The target is a UPF0033 domain-containing protein from Pyrobaculum, and the sequence used may represent a single domain of it. The site is made mostly of loops, with a few residues from strands and a helix.

Target sequence: MSEAVLDEVRRVYVLDLRGYVCPYPQLATVRAMRKLPKGSVLEVITDNPPSCENVPAVARREGGLVEGVYEVERGVWKIVIRV

The binder is an antibody Fv, whose heavy chain (HC) and light chain (LC) are each numbered sequentially rather than by an antibody convention.

Starting design: VH: QVQLQQSDAELVKPGASVKISCKASGYTFTKYSMHWVKQKPEQGLEWIGYIFPRNDITKYNEKFKGKATLTADKSSSTAYMQLNSLTSEDSAVYFCKMNNYDYWGQGTTLTVSS VL: DIVMTQSQKFMSTSLGNRVSVTCKASQNVYNALAWFQQKPGQSPKTLIYSATKRDSGVPDRFTGSGSGTDFTLTINNVQSEDLAEYFCQQQWYYPRTFGGGTKLEIK

A model of the two together, with the target as the first chain:
Amino acid sequence: MSEAVLDEVRRVYVLDLRGYVCPYPQLATVRAMRKLPKGSVLEVITDNPPSCENVPAVARREGGLVEGVYEVERGVWKIVIRV
Amino acid sequence: QVQLQQSDAELVKPGASVKISCKASGYTFTKYSMHWVKQKPEQGLEWIGYIFPRNDITKYNEKFKGKATLTADKSSSTAYMQLNSLTSEDSAVYFCKMNNYDYWGQGTTLTVSS
Amino acid sequence: DIVMTQSQKFMSTSLGNRVSVTCKASQNVYNALAWFQQKPGQSPKTLIYSATKRDSGVPDRFTGSGSGTDFTLTINNVQSEDLAEYFCQQQWYYPRTFGGGTKLEIK
Repeated sequence: MSEAVLDEVRRVYVLDLRGYVCPYPQLATVRAMRKLPKGSVLEVITDNPPSCENVPAVARREGGLVEGVYEVERGVWKIVIRV
Repeated sequence: QVQLQQSDAELVKPGASVKISCKASGYTFTKYSMHWVKQKPEQGLEWIGYIFPRNDITKYNEKFKGKATLTADKSSSTAYMQLNSLTSEDSAVYFCKMNNYDYWGQGTTLTVSS
Repeated sequence: DIVMTQSQKFMSTSLGNRVSVTCKASQNVYNALAWFQQKPGQSPKTLIYSATKRDSGVPDRFTGSGSGTDFTLTINNVQSEDLAEYFCQQQWYYPRTFGGGTKLEIK
């Protein structure tokens, strides 16, 4: 399963899930959140439109704060989660 | 200056296989999925599937599983679609398309004739 | 699979008129709907993405509307270069599916 990678300069964790479709983005996000220290920032990258709703939903259920969903390019979204 | 250049038209006999290429330039090939679309003459469009070149993830329309195989060569920035066990129902124009952006290959006409 | 229905296979109009092409999804596809224009012998061209957003370089006389299951492409002030076939495609579910197309002709 894809793992979040620390961006040492920005001090955020990046989980790049482009190419994957449901339910993988939700499962990978929850798994990443459970491994990260509280207060960490997790950026989830997806090119799967349903993930723009489904990933925020599972992140909130896991106790995270969804700080935003940003379309950084056409059809590519960044979902910012504080664990 | 994004360009998707497809291989030339093919005339083949039933039962043969064909491999259509789509050479990408002007963008980072591994950053976006490459989609394939079938269009029969005077008919609509059918989505075949995609390949995501960074990690070779594929997704197929179930109708085309066993018919189409999608591959990518990162070193040449080229996506491929192989079509097997050809019949007259496979005669069509086939397009590659970069995901979500308006960049299409010029189309490859496949004619399957006895 | 999500069935996309374009109930009008052919439409005839005159230059300068307003026409609407409709597209209905068999299930909710939210706003994940694109409209394409295709002229004979050419690749399709994206007009609208995300149901309502015009692609780069598309004239503002093309507008997309709708969400969920009912979508409309409206062409205002029809020009001669607009004579083409128009397809919708839903992009929420896999397989992505197209409508059957609507051919726009001029009298």

On the target, the stretch from Asp16 to Val21 faces chiefly CDR-H2, while Pro49 and Pro50 meet CDR-L3. A charged patch of Glu71, Glu73 and Arg74 is shared between the two antibody chains. Below, binder residues carry an HC or LC label and target residues carry none. Every structure and effect described here is a prediction, and none rests on measurement. Each candidate is built on and compared with the working design, the best one found so far.

The first candidate carries LC Tyr94→Phe, at a CDR-L3 position that rests against Val21. It is predicted to bind more weakly than the starting design. No reliable pose emerges for it. Since phenylalanine keeps the ring, the hydroxyl appears to matter, although the Val21 contact does not explain why.

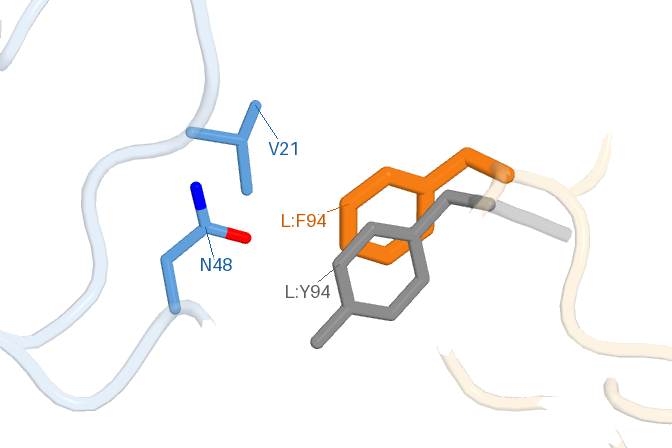
LC Tyr94→Phe, with the old side chain in gray, the new one in orange and target Val21 and Asn48 in blue. Throughout, dashed lines are the polar contacts of just the one model drawn; a bond that most other predictions lack is treated as absent in the text.

HC Tyr50→Val/LC Tyr30→Trp replaces two tyrosines, the first hydrogen-bonded to the backbone of Gly19 and the second lying against Glu53. Together the mutations are expected to reduce affinity greatly, and the complex cannot be modelled with confidence. Valine has no group to supply that hydrogen bond, but the bulkier tryptophan could also be responsible.

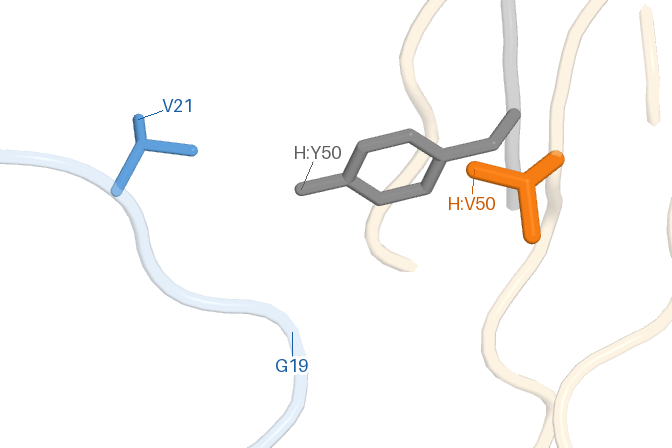
HC Tyr50→Val beside target Gly19 and Val21.

In CDR-H2, HC Phe52→Val exchanges a ring that covers Arg18 and Gly19 for a small branched side chain. This candidate is predicted to bind far more weakly, and its placement is uncertain. Glycine leaves the target backbone open to a flat ring, a fit that valine probably cannot reproduce.

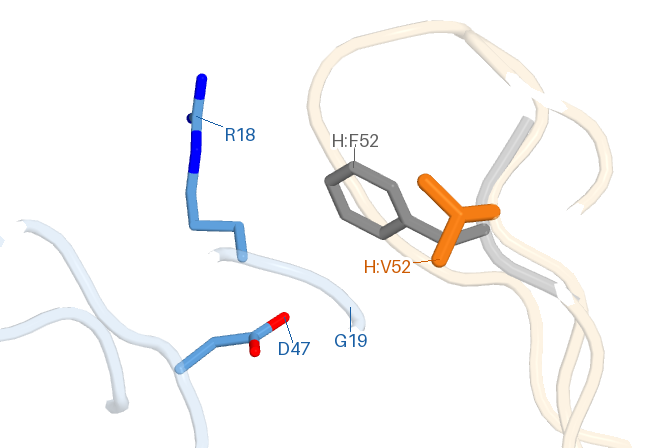
HC Phe52→Val laid onto the working design's pose, with target Arg18, Gly19 and Asp47.

LC Tyr49→Lys/LC Asp55→Trp alters two partners of Arg74: a framework tyrosine that lies against it and a CDR-L2 aspartate that forms a salt bridge with it. The pair is expected to reduce affinity sharply. There is no dependable structure to inspect, but removing a negative charge and adding a positive one plausibly makes this region inhospitable to arginine. The share of each mutation is unknown.

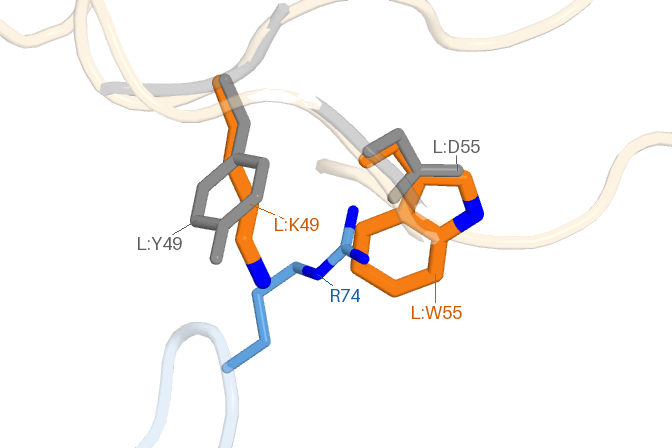
LC Tyr49→Lys/LC Asp55→Trp around target Arg74, superimposed on the working design's pose.

HC Tyr50→Gly removes the side chain that hydrogen-bonds to the Gly19 backbone. The resulting Fv is predicted to bind much more weakly and has no well-defined pose. This position evidently matters by itself, perhaps for the hydrogen bond and the space the ring fills, though glycine may also loosen the local backbone.

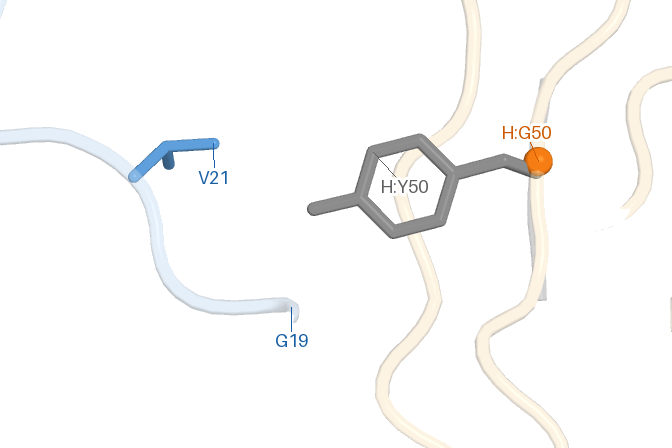
HC Tyr50→Gly placed in the working design's pose, near target Gly19 and Val21.

In CDR-H1, HC Lys31→Asn replaces a lysine that forms a salt bridge with Glu73. The mutation is expected to enhance affinity, and the candidate becomes the working design. The asparagine settles against Arg18, while HC Tyr101 loses its hydrogen bond to the Arg74 backbone. A short neutral side chain may suit the neighbourhood of positively charged Arg18 well enough to outweigh both lost interactions.

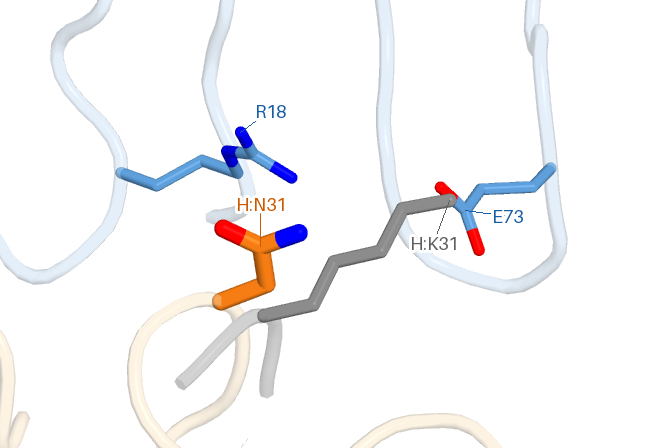
HC Lys31→Asn with target Arg18 and Glu73.

LC Asp55→Glu lengthens the acidic partner of Arg74 by one methylene group. Predicted to bind more tightly, this candidate takes over as the working design, with HC Asn31 retained. Glutamate makes the same salt bridge, so the contacts alone do not account for the gain. Its longer reach may let the charges meet in a more comfortable geometry.

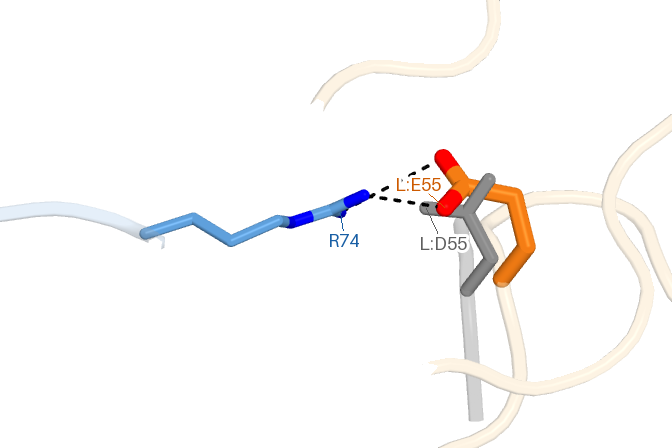
LC Asp55→Glu next to target Arg74.

HC Ser33→Arg puts a long, charged side chain at a CDR-H1 position that only grazes Asp47. It is expected to reduce affinity severely, and no trustworthy pose is obtained. Although an arginine could in principle pair with the aspartate, there is probably too little room for it, and Arg18 may add repulsion.

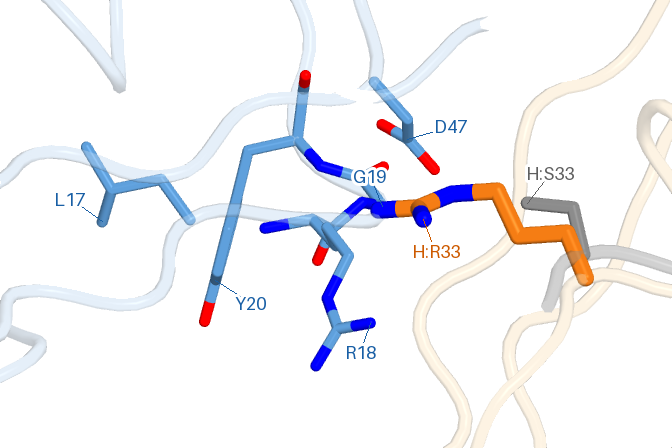
HC Ser33→Arg laid onto the working design's pose, among target Leu17, Arg18, Gly19, Tyr20 and Asp47.

The next candidate is HC Tyr50→Ile/HC Asn100→Thr. In the working design the tyrosine both touches Gly19 and hydrogen-bonds to its backbone, while the CDR-H3 asparagine lies against Arg74 and bonds to it through its own main chain. The candidate is predicted to bind far more weakly, with its contacts unresolved. Loss of the tyrosine could be sufficient, given the earlier glycine result, so little can be concluded about threonine.

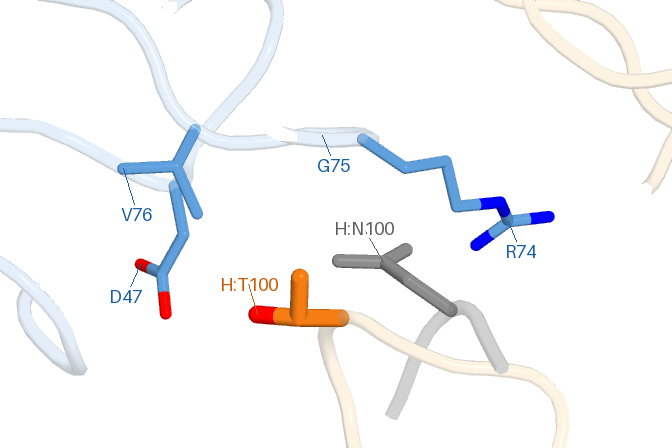
HC Asn100→Thr with target Asp47, Arg74, Gly75 and Val76.

HC Phe52→Ile substitutes an aliphatic side chain for the ring over Arg18 and Gly19. This is expected to reduce affinity greatly, and it leaves the binding mode in doubt. Isoleucine is larger than valine and strongly hydrophobic, which suggests that the position depends on the breadth or aromatic character of phenylalanine.

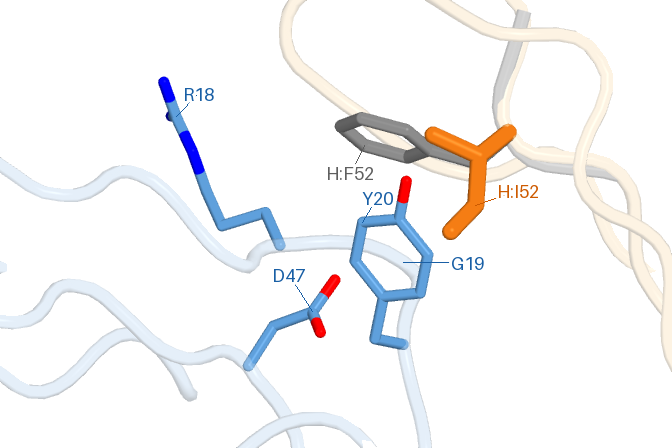
HC Phe52→Ile superimposed on the working design's pose, beside target Arg18, Gly19, Tyr20 and Asp47.

Further along CDR-H2, HC Ile57→Glu changes a residue in contact with Gly19 and Tyr20. The Fv is predicted to bind much more weakly and cannot be positioned reliably. A likely cause is that the carboxylate would have to shed water against glycine and tyrosine, neither of which offers a compensating charge.

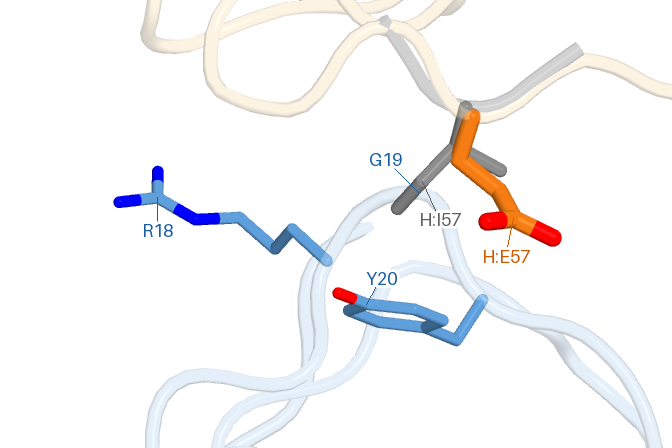
HC Ile57→Glu facing target Arg18, Gly19 and Tyr20.

LC Tyr49→Glu offers Arg74 an acid in place of the ring that flanks it. Despite the complementary charge, the mutation is expected to reduce affinity markedly, and no convincing pose results. Arg74 already pairs with LC Glu55, so an aromatic surface may be worth more to it than another carboxylate.

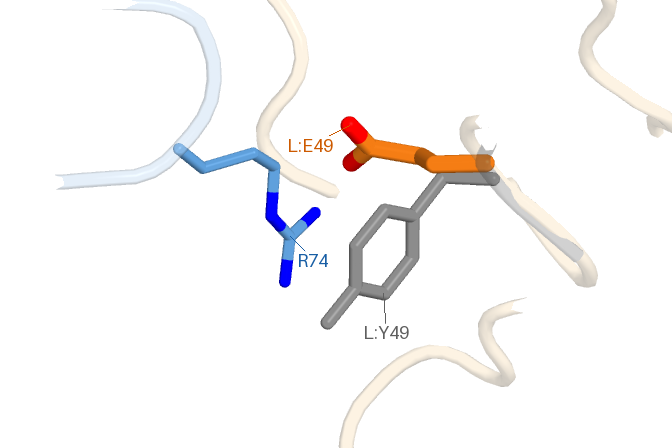
LC Tyr49→Glu and target Arg74, shown in the working design's pose.

HC Phe52→Lys/HC Asp102→Ser changes the ring on Arg18 and Gly19 along with a CDR-H3 aspartate that just brushes Arg74. This combination is predicted to bind far more weakly, and its interface is ill-defined. Lysine would give up the aromatic face and bring positive charge toward Arg18, while serine might lessen the attraction for Arg74. The two effects cannot be separated.

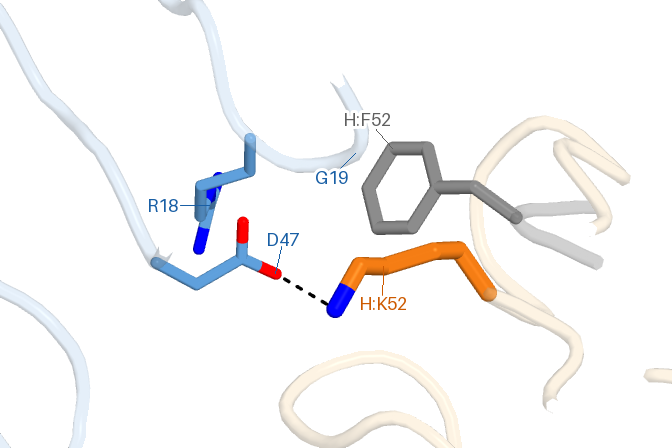
HC Phe52→Lys near target Arg18, Gly19 and Asp47.

With HC Tyr50→Leu/LC Tyr49→Asp, the tyrosine bonded to Gly19 and the tyrosine alongside Arg74 are replaced at once. The mutations are expected to reduce affinity by a wide margin. No firm pose is available, but either could contribute: leucine cannot make the hydrogen bond, and aspartate, like glutamate before it, offers the arginine no ring.

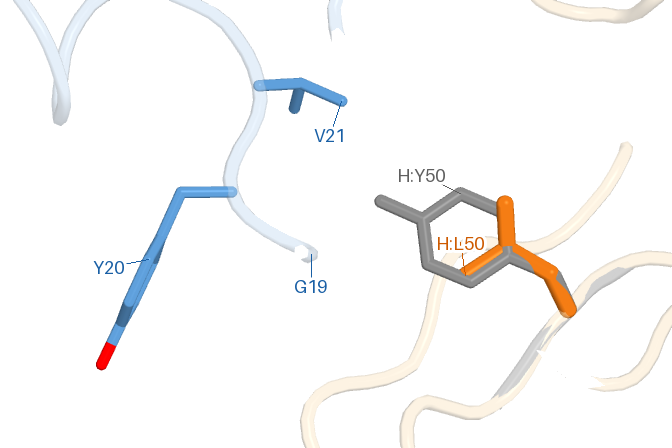
HC Tyr50→Leu laid onto the working design's pose, with target Gly19, Tyr20 and Val21.

HC Ile57→Val/LC Trp92→Tyr trims the side chain touching Gly19 and Tyr20 and the CDR-L3 ring resting on Pro49 and Pro50. The candidate is predicted to bind more tightly, and both mutations enter the working design. Each new residue keeps its predecessor's partners, and HC Asn55 now hydrogen-bonds to the Arg18 backbone and leans on Tyr20. Smaller side chains of similar chemistry may let CDR-H2 sit closer, though neither mutation can be credited alone.

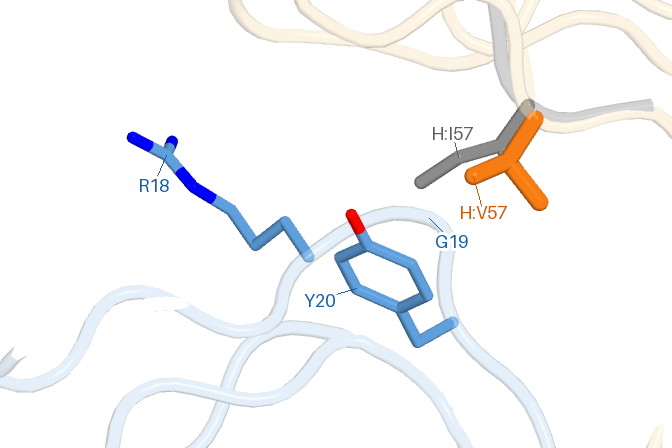
HC Ile57→Val against target Arg18, Gly19 and Tyr20.

HC Tyr32→Ala truncates a CDR-H1 residue that lies against Glu73 and hydrogen-bonds to it. The change is expected to reduce affinity and is not kept. Alanine makes no lasting contact with the target, and the bond from HC Asn55 to the Arg18 backbone also disappears. The tyrosine may therefore help to seat the neighbouring loop as well as hold Glu73.

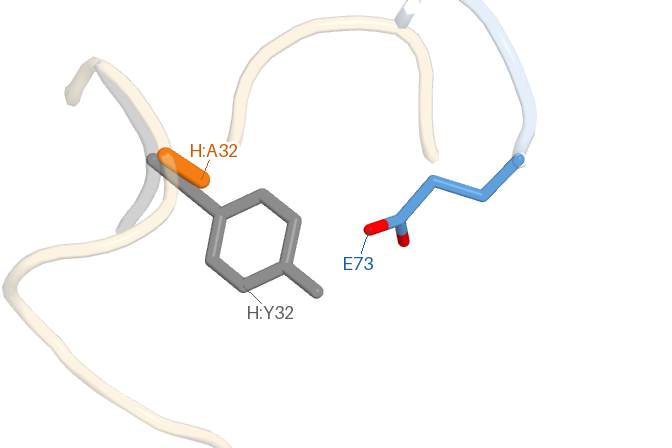
HC Tyr32→Ala opposite target Glu73.

The best design overall carries HC Lys31→Asn/HC Ile57→Val/LC Asp55→Glu/LC Trp92→Tyr. It is predicted to bind far more tightly than the starting design, and its interface is modelled with confidence.

Final design: VH: QVQLQQSDAELVKPGASVKISCKASGYTFTNYSMHWVKQKPEQGLEWIGYIFPRNDVTKYNEKFKGKATLTADKSSSTAYMQLNSLTSEDSAVYFCKMNNYDYWGQGTTLTVSS VL: DIVMTQSQKFMSTSLGNRVSVTCKASQNVYNALAWFQQKPGQSPKTLIYSATKRESGVPDRFTGSGSGTDFTLTINNVQSEDLAEYFCQQQYYYPRTFGGGTKLEIK

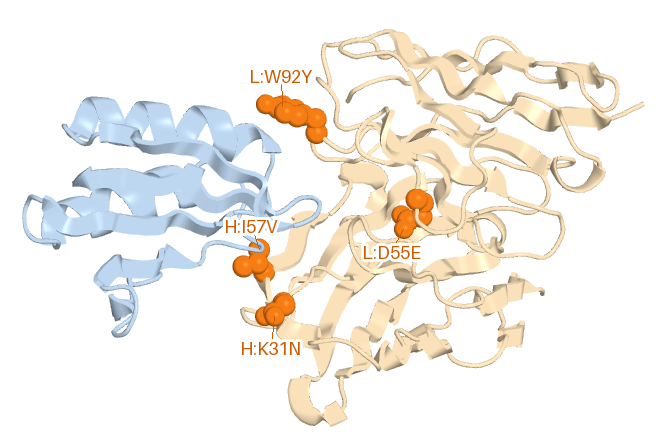
The whole final complex, with the target in pale blue, the binder in pale orange and the side chains that differ from the start as orange spheres.

For this target, the predictions favor aromatic side chains around two features, the Arg18 to Tyr20 loop and Arg74. The loop is best served by tyrosine at HC 50, which bonds to the Gly19 backbone, and phenylalanine at HC 52. These are supported by a neutral asparagine at HC 31, a hydrogen-bonding asparagine at HC 55 and a compact nonpolar residue at HC 57. Arg74 is best served by tyrosine at LC 49 and an acid at LC 55, with glutamate preferred to aspartate.

Tyrosine is also favored at HC 32, against Glu73, and at LC 94, against Val21, while a tyrosine at LC 92 suffices to cover Pro49 and Pro50. HC Arg54 pairs with Asp16, and HC Asn100 and HC Tyr101 help enclose Arg74, but their individual contributions are untested.

The predictions argue against trading the central rings for aliphatic or charged residues, placing arginine at HC 33, or putting an acid at HC 57. A nearby opposite charge on the target is not reason enough to add a charged residue. What they favor is keeping the aromatic contacts and making modest adjustments of size and charge in and around them.